# Designing a minibinder against toxin Doc

The target was toxin Doc from Actinomycetes.

Target sequence: MHYLTLPQLLNLAERLGAAEVRDYGLLDSALARPQSSVFGQDAYPDVWQKAAALMESLARNHALVDGNKRLSWYATWVFLHLNGHPLDADFDVDEAEAFVLDVCQGALDVPKIAAQLPRFAR

Starting binder: QEEEEELEELSEEAEVEVIIAAMAGDEEEEEEVEELLKELGVSEEERELLRREKKNQKKLVKRLSQ

Backbone model:
């Protein structure tokens, strides 16, 4: 399992025009979440739940001044790509937009995000 | 020695940076990224998919930046 580092996330944010960071600790927290454990067990045992935990945290924790939505989507798909699940080159942009907005608004919890992410994968 | 493991780790980090640039890089980087993907052994088919993906991702980013 390949996990993103803070320098890699900041590189991505810079490329997205979203490099103004309000709270670096919140970025660290989002990056750590996929690897967290509860009572000695992996809290997010499969790649989709790990990606969903990352996405939810980035979308909702407001670590950036601007661009939390686009960072949440891109970082998630960088993570998934590195773990063998590349984004479908012809993914439905309208569905992706609606999905990202639902995540940012708190309409989807981690299990529901994880169930929907495969829709966009090759 | 342990130099081989450190070089392998640096190579893996470089691969992540190339993937990030392939997904989110600007137009000035496109030719350099293409060459780096070739050096990493990424097939022509996969490079074409990444280029198509990037076009659709740009559309999404515009909508999310509104």
């Amino acid at each position: 399992m390949h996990y993103l580092t803070l320098p890699q996330l900041l590189n991505l944010a810079e490329r997205l025009g979203a490099a103004e960071v309000r709270d670096y600790g919140l970025l660290d927290s989002a990056l750590a979440r996929p690897q967290s454990s509860v009572f000695g067990q992996d809290a997010y045992p499969d790649v989709w739940q790990k990606a969903a935990a990352l996405m939810e945290s980035l979308a909702r924790n407001h670590a950036l001044v601007d661009g939390n939505k686009r960072l949440s989507w891109y970082a998630t798909w960088v993570f998934l790509h590195l773990n063998g699940h590349p984004l479908d080159a012809d993914f439905d942009v309208d569905e992706a937009e609606a999905f990202v907005l639902d995540v940012c608004q708190g309409a989807l919890d981690v299990p529901k995000i994880a169930a929907q992410l495969p829709r966009f994968a090759r | 020695q342990e130099e081989e493991e450190e070089l392998e780790e640096l190579s893996e980090e470089a691969e992540v940076e190339v993937i990030i640039a392939a997904m989110a890089g600007d137009e000035e980087e496109e030719e350099e990224v293409e060459e780096l993907l070739k050096e990493l052994g990424v097939s022509e088919e996969e490079r074409e998919l990444l280029r198509r993906e990037k076009k659709n991702q740009k559309k999404l980013v515009k909508r999310l930046s509104q």

Every structure and binding outcome here was computed, and none was measured.

## Trial 1: E53D

Glu53, in the binder's third helix, rested against the target's Leu87 and Ala89. Following E53D, the binder was predicted to bind more weakly. Aspartate kept both contacts, but its shorter side chain may have held the charge too near these nonpolar residues.

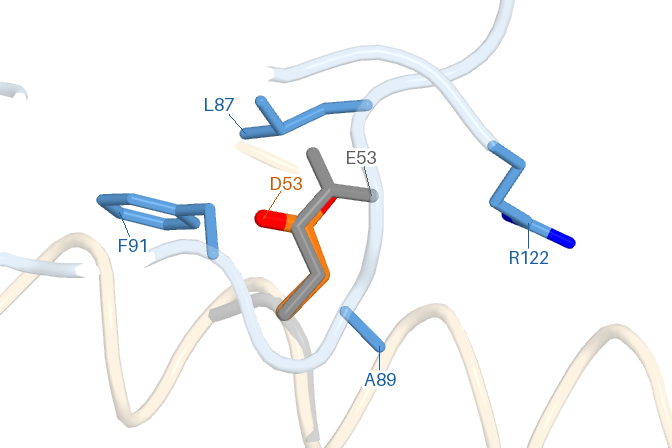
E53D beside the target's Leu87, Ala89, Phe91 and Arg122, with the old side chain gray, the new orange and target residues blue. Dashes in these pictures mark polar contacts in a single prediction; the text goes by what most predictions agree on, which may be fewer bonds.

## Trial 2: I19E and L64K

Ile19, in helix 1, touched the target's His81, while Leu64, in helix 3, lay against its Lys69, Arg70 and Val100. The pair gave a far poorer predicted binder than the running best. The variant could not be placed reliably, so its contacts are unknown. Either new charge could have spoiled a hydrophobic contact.

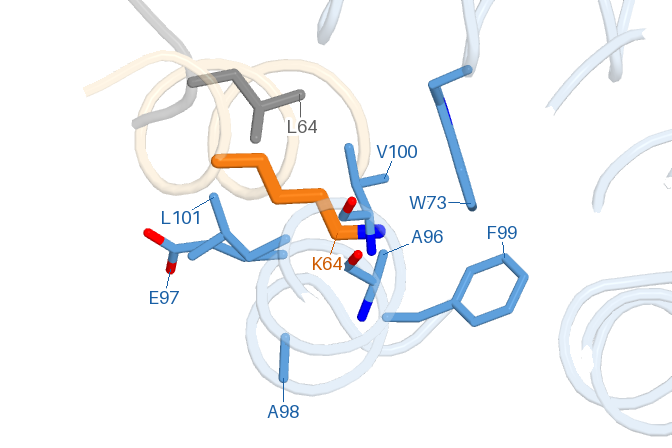
L64K, overlaid on the earlier pose, near the target's Trp73, Glu97 and Val100.

## Trial 3: E53I

This change put isoleucine where Glu53 met the target's Leu87 and Ala89. With it, the binder was expected to bind about as before. Ile53 kept both partners, and losing the charge perhaps offset the cost of a branched side chain. Glu53 stayed.

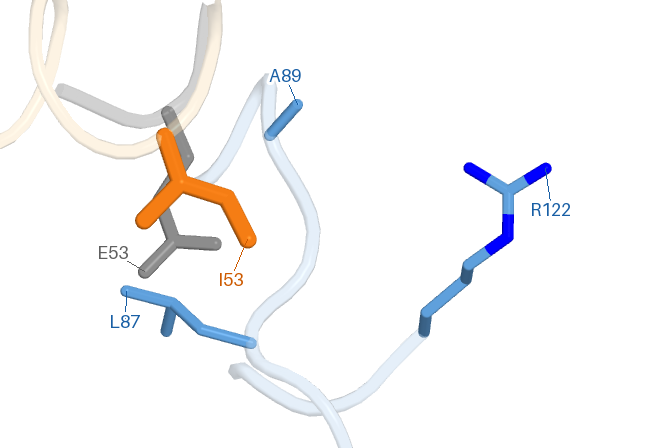
E53I beside the target's Leu87, Ala89 and Arg122.

## Trial 4: A24P

Ala24, in helix 1, nestled against the target's Arg15 and Tyr74. The A24P variant was a much weaker predicted binder. Pro24 kept only Tyr74, and the binder's Met23 lost the target's Trp77 and Val78. Proline lacks a backbone NH and probably distorted the helix.

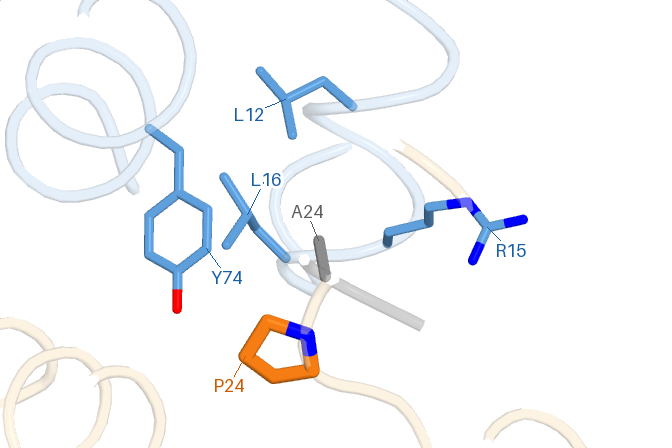
A24P among the target's Leu12, Arg15, Leu16 and Tyr74.

## Trial 5: V16L and L49K

Val16, in helix 1, contacted the target's Gln8 and Leu82, and Leu49, in helix 3, its Ala89 and Arg122. Predicted affinity fell sharply. Leu16 kept the same partners, whereas Lys49 lost Ala89 and brought a positive charge close to Arg122. Repulsion is plausible, though neither change was tested alone.

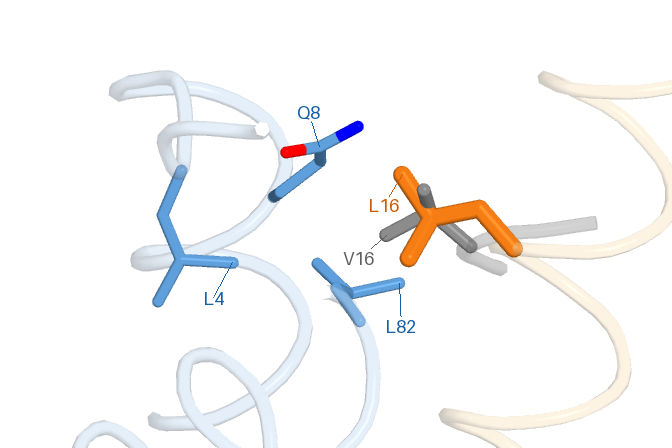
V16L beside the target's Leu4, Gln8 and Leu82.

## Trial 6: L49Q and K58I

Both changes lay in helix 3, where Leu49 covered the target's Ala89 and Arg122 and Lys58 only grazed its Tyr74. Together they seemed unfavorable to predicted binding. Gln49 retained only Arg122, and Ile58 remained marginal. Lost nonpolar packing at position 49 may have contributed, but the effects cannot be separated.

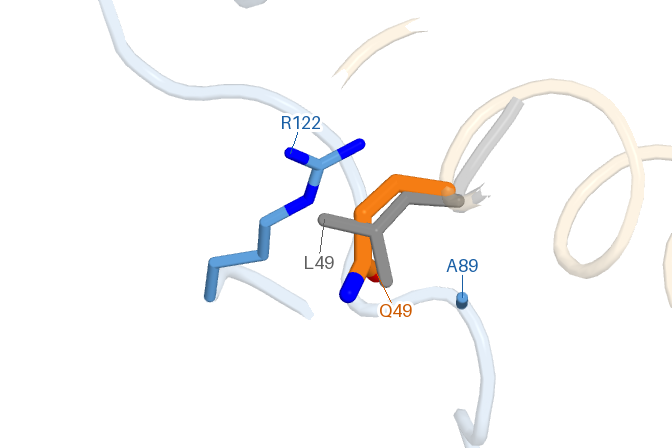
L49Q beside the target's Ala89 and Arg122.

## Trial 7: R63V

Arg63, late in helix 3, lay along the target's Val93 and Glu97 and formed salt bridges with its Asp94 and Glu97. Following R63V, predicted binding was about as strong as before. Val63 merely leaned on Glu97, while the binder's Lys59 picked up Val93. The bridges may have been worth little, as is common near solvent. Arg63 stayed.

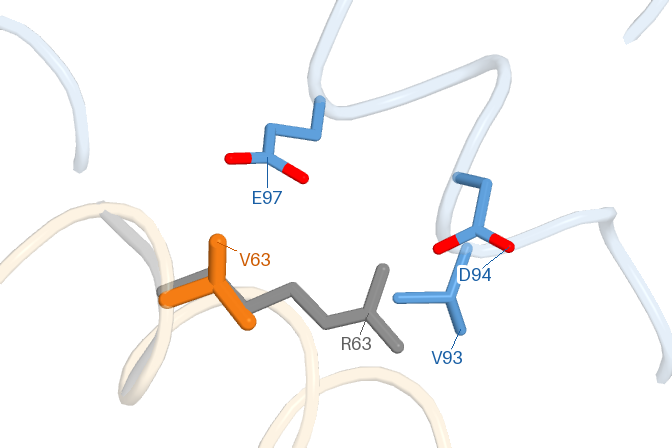
R63V beside the target's Val93, Asp94 and Glu97.

## Trial 8: E53W

Tryptophan replaced Glu53 against the target's Leu87 and Ala89. The model made this a far poorer binder than the running best. Trp53 touched the same residues, but the binder's Glu46 lost its salt bridge to the target's Arg122. The large ring probably crowded the site.

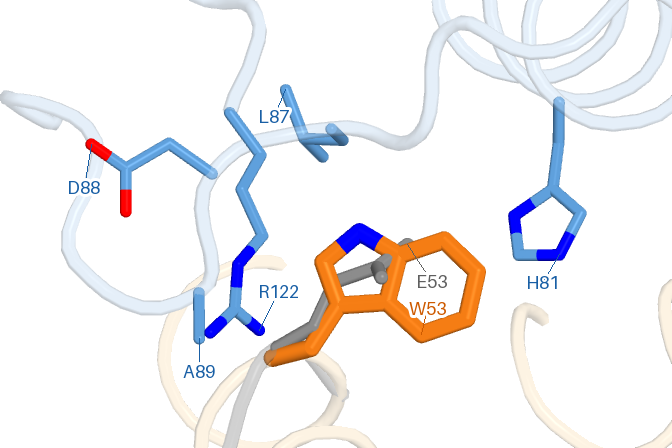
E53W among the target's His81, Leu87, Asp88, Ala89 and Arg122.

## Trial 9: A24G

This change removed the Ala24 methyl group that touched the target's Arg15 and Tyr74. Without it, the binder was predicted to bind much more loosely. Gly24 scarcely reached either residue. Like proline, glycine suits helices poorly, so both packing and helix stability may have suffered.

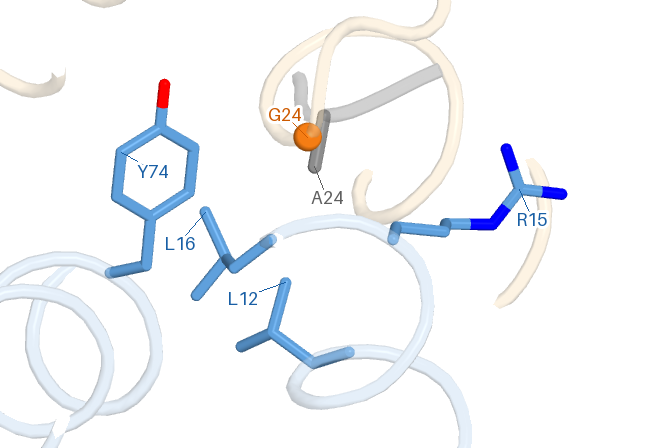
A24G among the target's Leu12, Arg15, Leu16 and Tyr74.

## Trial 10: E53A

Glu53, still against the target's Leu87 and Ala89, was trimmed to alanine. The variant was a stronger predicted binder and became the running best. Ala53 touched only Ala89, and contacts farther along helix 3 shifted, with Leu64 trading the target's Arg70 for Leu101. Taken together, the substitutions at position 53 suggest a tight spot that suits a small, uncharged, helix-forming residue.

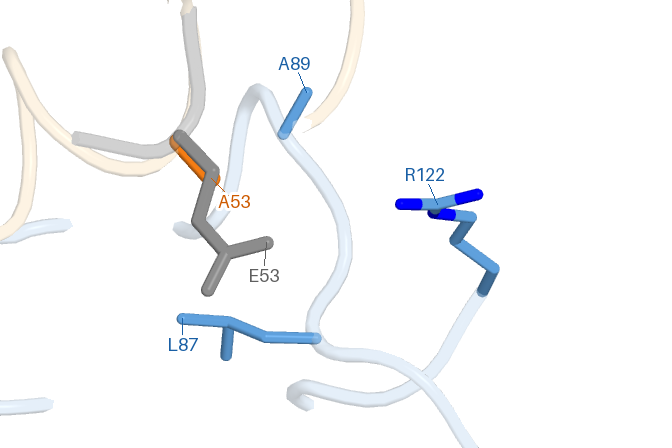
E53A beside the target's Leu87, Ala89 and Arg122.

## Trial 11: V16M and E29R

Val16 sat against the target's Gln8 and Leu82, and Glu29, in helix 2, formed a salt bridge with its Arg15. Computed affinity dropped far below that of the Ala53 design. Met16 lost Gln8, and Arg29 faced Arg15 with a like charge. Repulsion and a poorer fit could both have contributed.

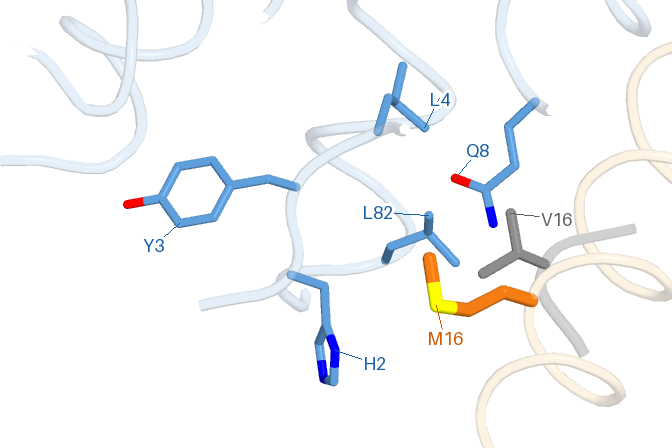
V16M near the target's Leu4, Gln8 and Leu82.

## Trial 12: I20Q and L49Y

Ile20, in helix 1, fitted among the target's Gln8, Leu12 and Val78, while Leu49 met its Ala89 and Arg122. The pair appeared strongly unfavorable to predicted binding. Yet Gln20 made hydrogen bonds to the target's Asn11 and Gln8 backbone, and Tyr49 to its Ala89 backbone. These perhaps failed to repay the cost of burying polar groups or accommodating a ring.

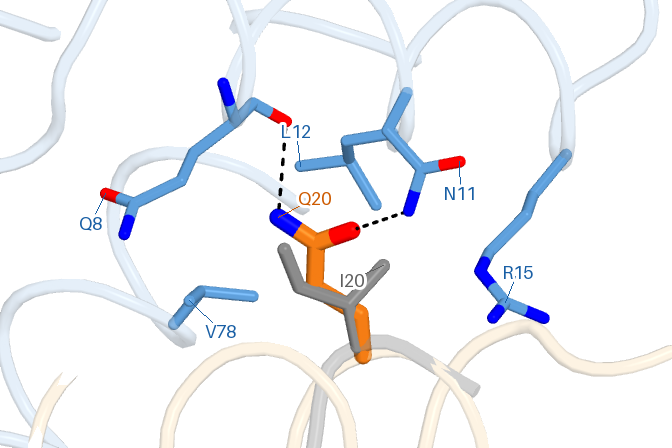
I20Q among the target's Gln8, Asn11, Leu12, Arg15 and Val78.

## Trial 13: E29P

Proline replaced Glu29, the helix 2 partner of the target's Arg15. Following E29P, the binder was predicted to bind far more weakly. Pro29 had no lasting contact with the target. As with Arg29, the salt bridge was gone, which suggests it mattered, although proline may also have disturbed the helix.

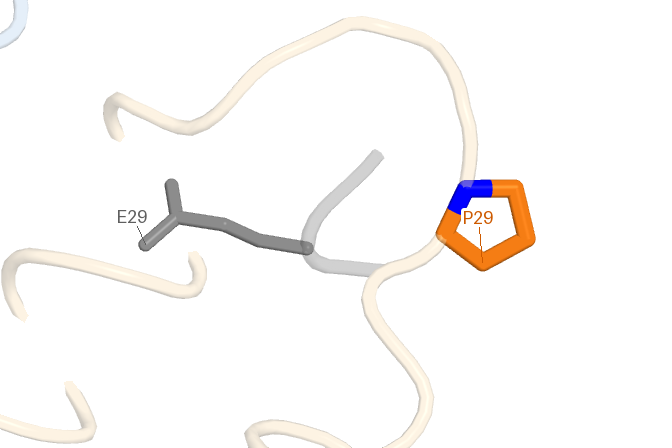
E29P, with the old binder overlaid on the new pose and no target residue near enough to draw.

## Trial 14: V16S and A24Y

In helix 1, Val16 touched the target's Gln8 and Leu82, and Ala24 its Tyr74. This combination gave a much poorer predicted binder. Ser16 only brushed Leu82, Tyr24 reached the target's Leu12, Tyr74 and Val78, and the binder's Ile20 lost Gln8 and Leu12. The ring may have displaced the helix, or serine may have left a gap.

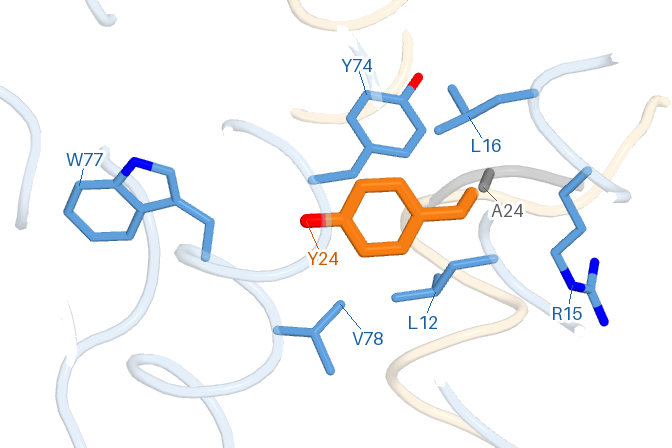
A24Y among the target's Leu12, Arg15, Tyr74, Trp77 and Val78.

## Trial 15: Q57L and V61K

In helix 3, Gln57 hydrogen-bonded to the target's Trp73 and lay among its Tyr74, Leu87 and Phe91, while Val61 touched its Arg70 and Tyr74. With both changes, the binder was predicted to bind more tightly, and this became the running best.

Leu57 gave up the Trp73 bond but kept the packing, and its backbone hydrogen-bonded to Tyr74. Lys61 kept valine's partners, presumably through its aliphatic stem. Leucine plausibly suited the hydrophobic pocket, and both new residues favor helices, but neither can be credited alone.

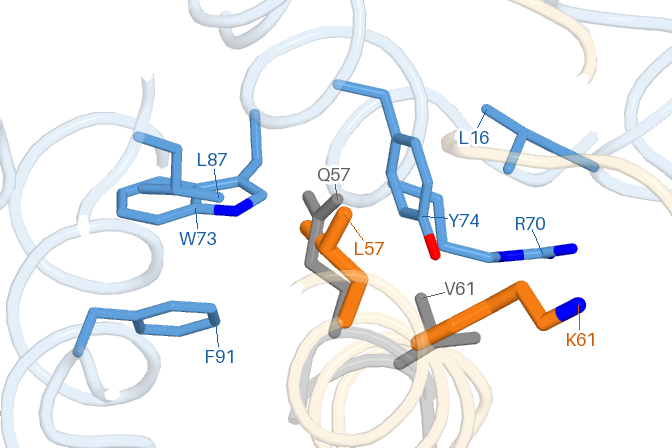
Q57L and V61K near the target's Arg70, Trp73, Tyr74, Leu87 and Phe91.

## Trial 16: E17Q and N56L

Glu17, in helix 1, hydrogen-bonded to the target's Asn11. Asn56, in helix 3, bonded to the target's Ala89 backbone and touched its Phe91 and Val93. The variant was about level with the running best in predicted binding and was not kept. Gln17 preserved its bond, while Leu56 lost the Ala89 bond and lay against Asp90, Phe91 and Val93. Nonpolar packing may have compensated.

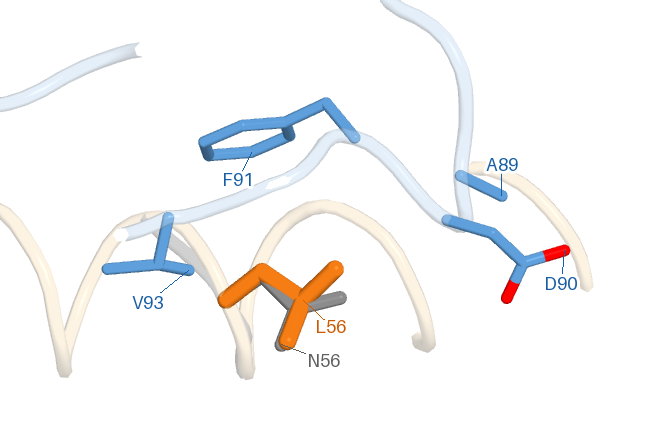
N56L beside the target's Ala89, Asp90, Phe91 and Val93.

## The final design

The best design came from trial 15 and carried E53A, Q57L and V61K. It was predicted to bind better than the starting binder, with a confidently modelled interface.

Final binder: QEEEEELEELSEEAEVEVIIAAMAGDEEEEEEVEELLKELGVSEEERELLRRAKKNLKKLKKRLSQ

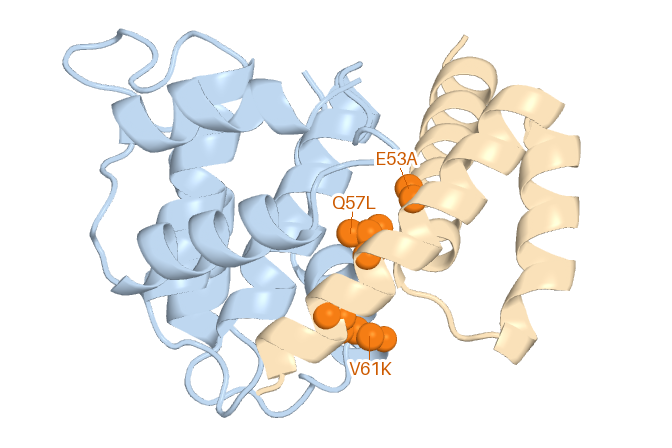
The final complex, with the target pale blue, the binder pale orange and the changed side chains as orange spheres.

## What this target wants

The predictions favored a largely nonpolar face on helix 1, with Val16, Ile19, Ile20 and Met23 covering the target's Leu12, Trp77, Val78, His81 and Leu82. They also favored alanine at binder position 24, against the target's Tyr74, and glutamate at 29, opposite its Arg15.

On helix 3, they favored leucine at 49, a small uncharged residue at 53, and Leu57 paired with Lys61 around the target's Tyr74. Leu60, never varied, and Leu64 extended the packing toward the target's Trp73 and Val100. Position 63 tolerated losing its salt bridges, and 17 and 56 tolerated a joint change.

The predictions argued against proline or glycine at 24, proline at 29, and aspartate or tryptophan at 53. Paired changes gave less certain warnings against replacing Val16, putting polar residues at 19, 20, 49 or 64, and placing positive charge beside the target's Arg15 or Arg122.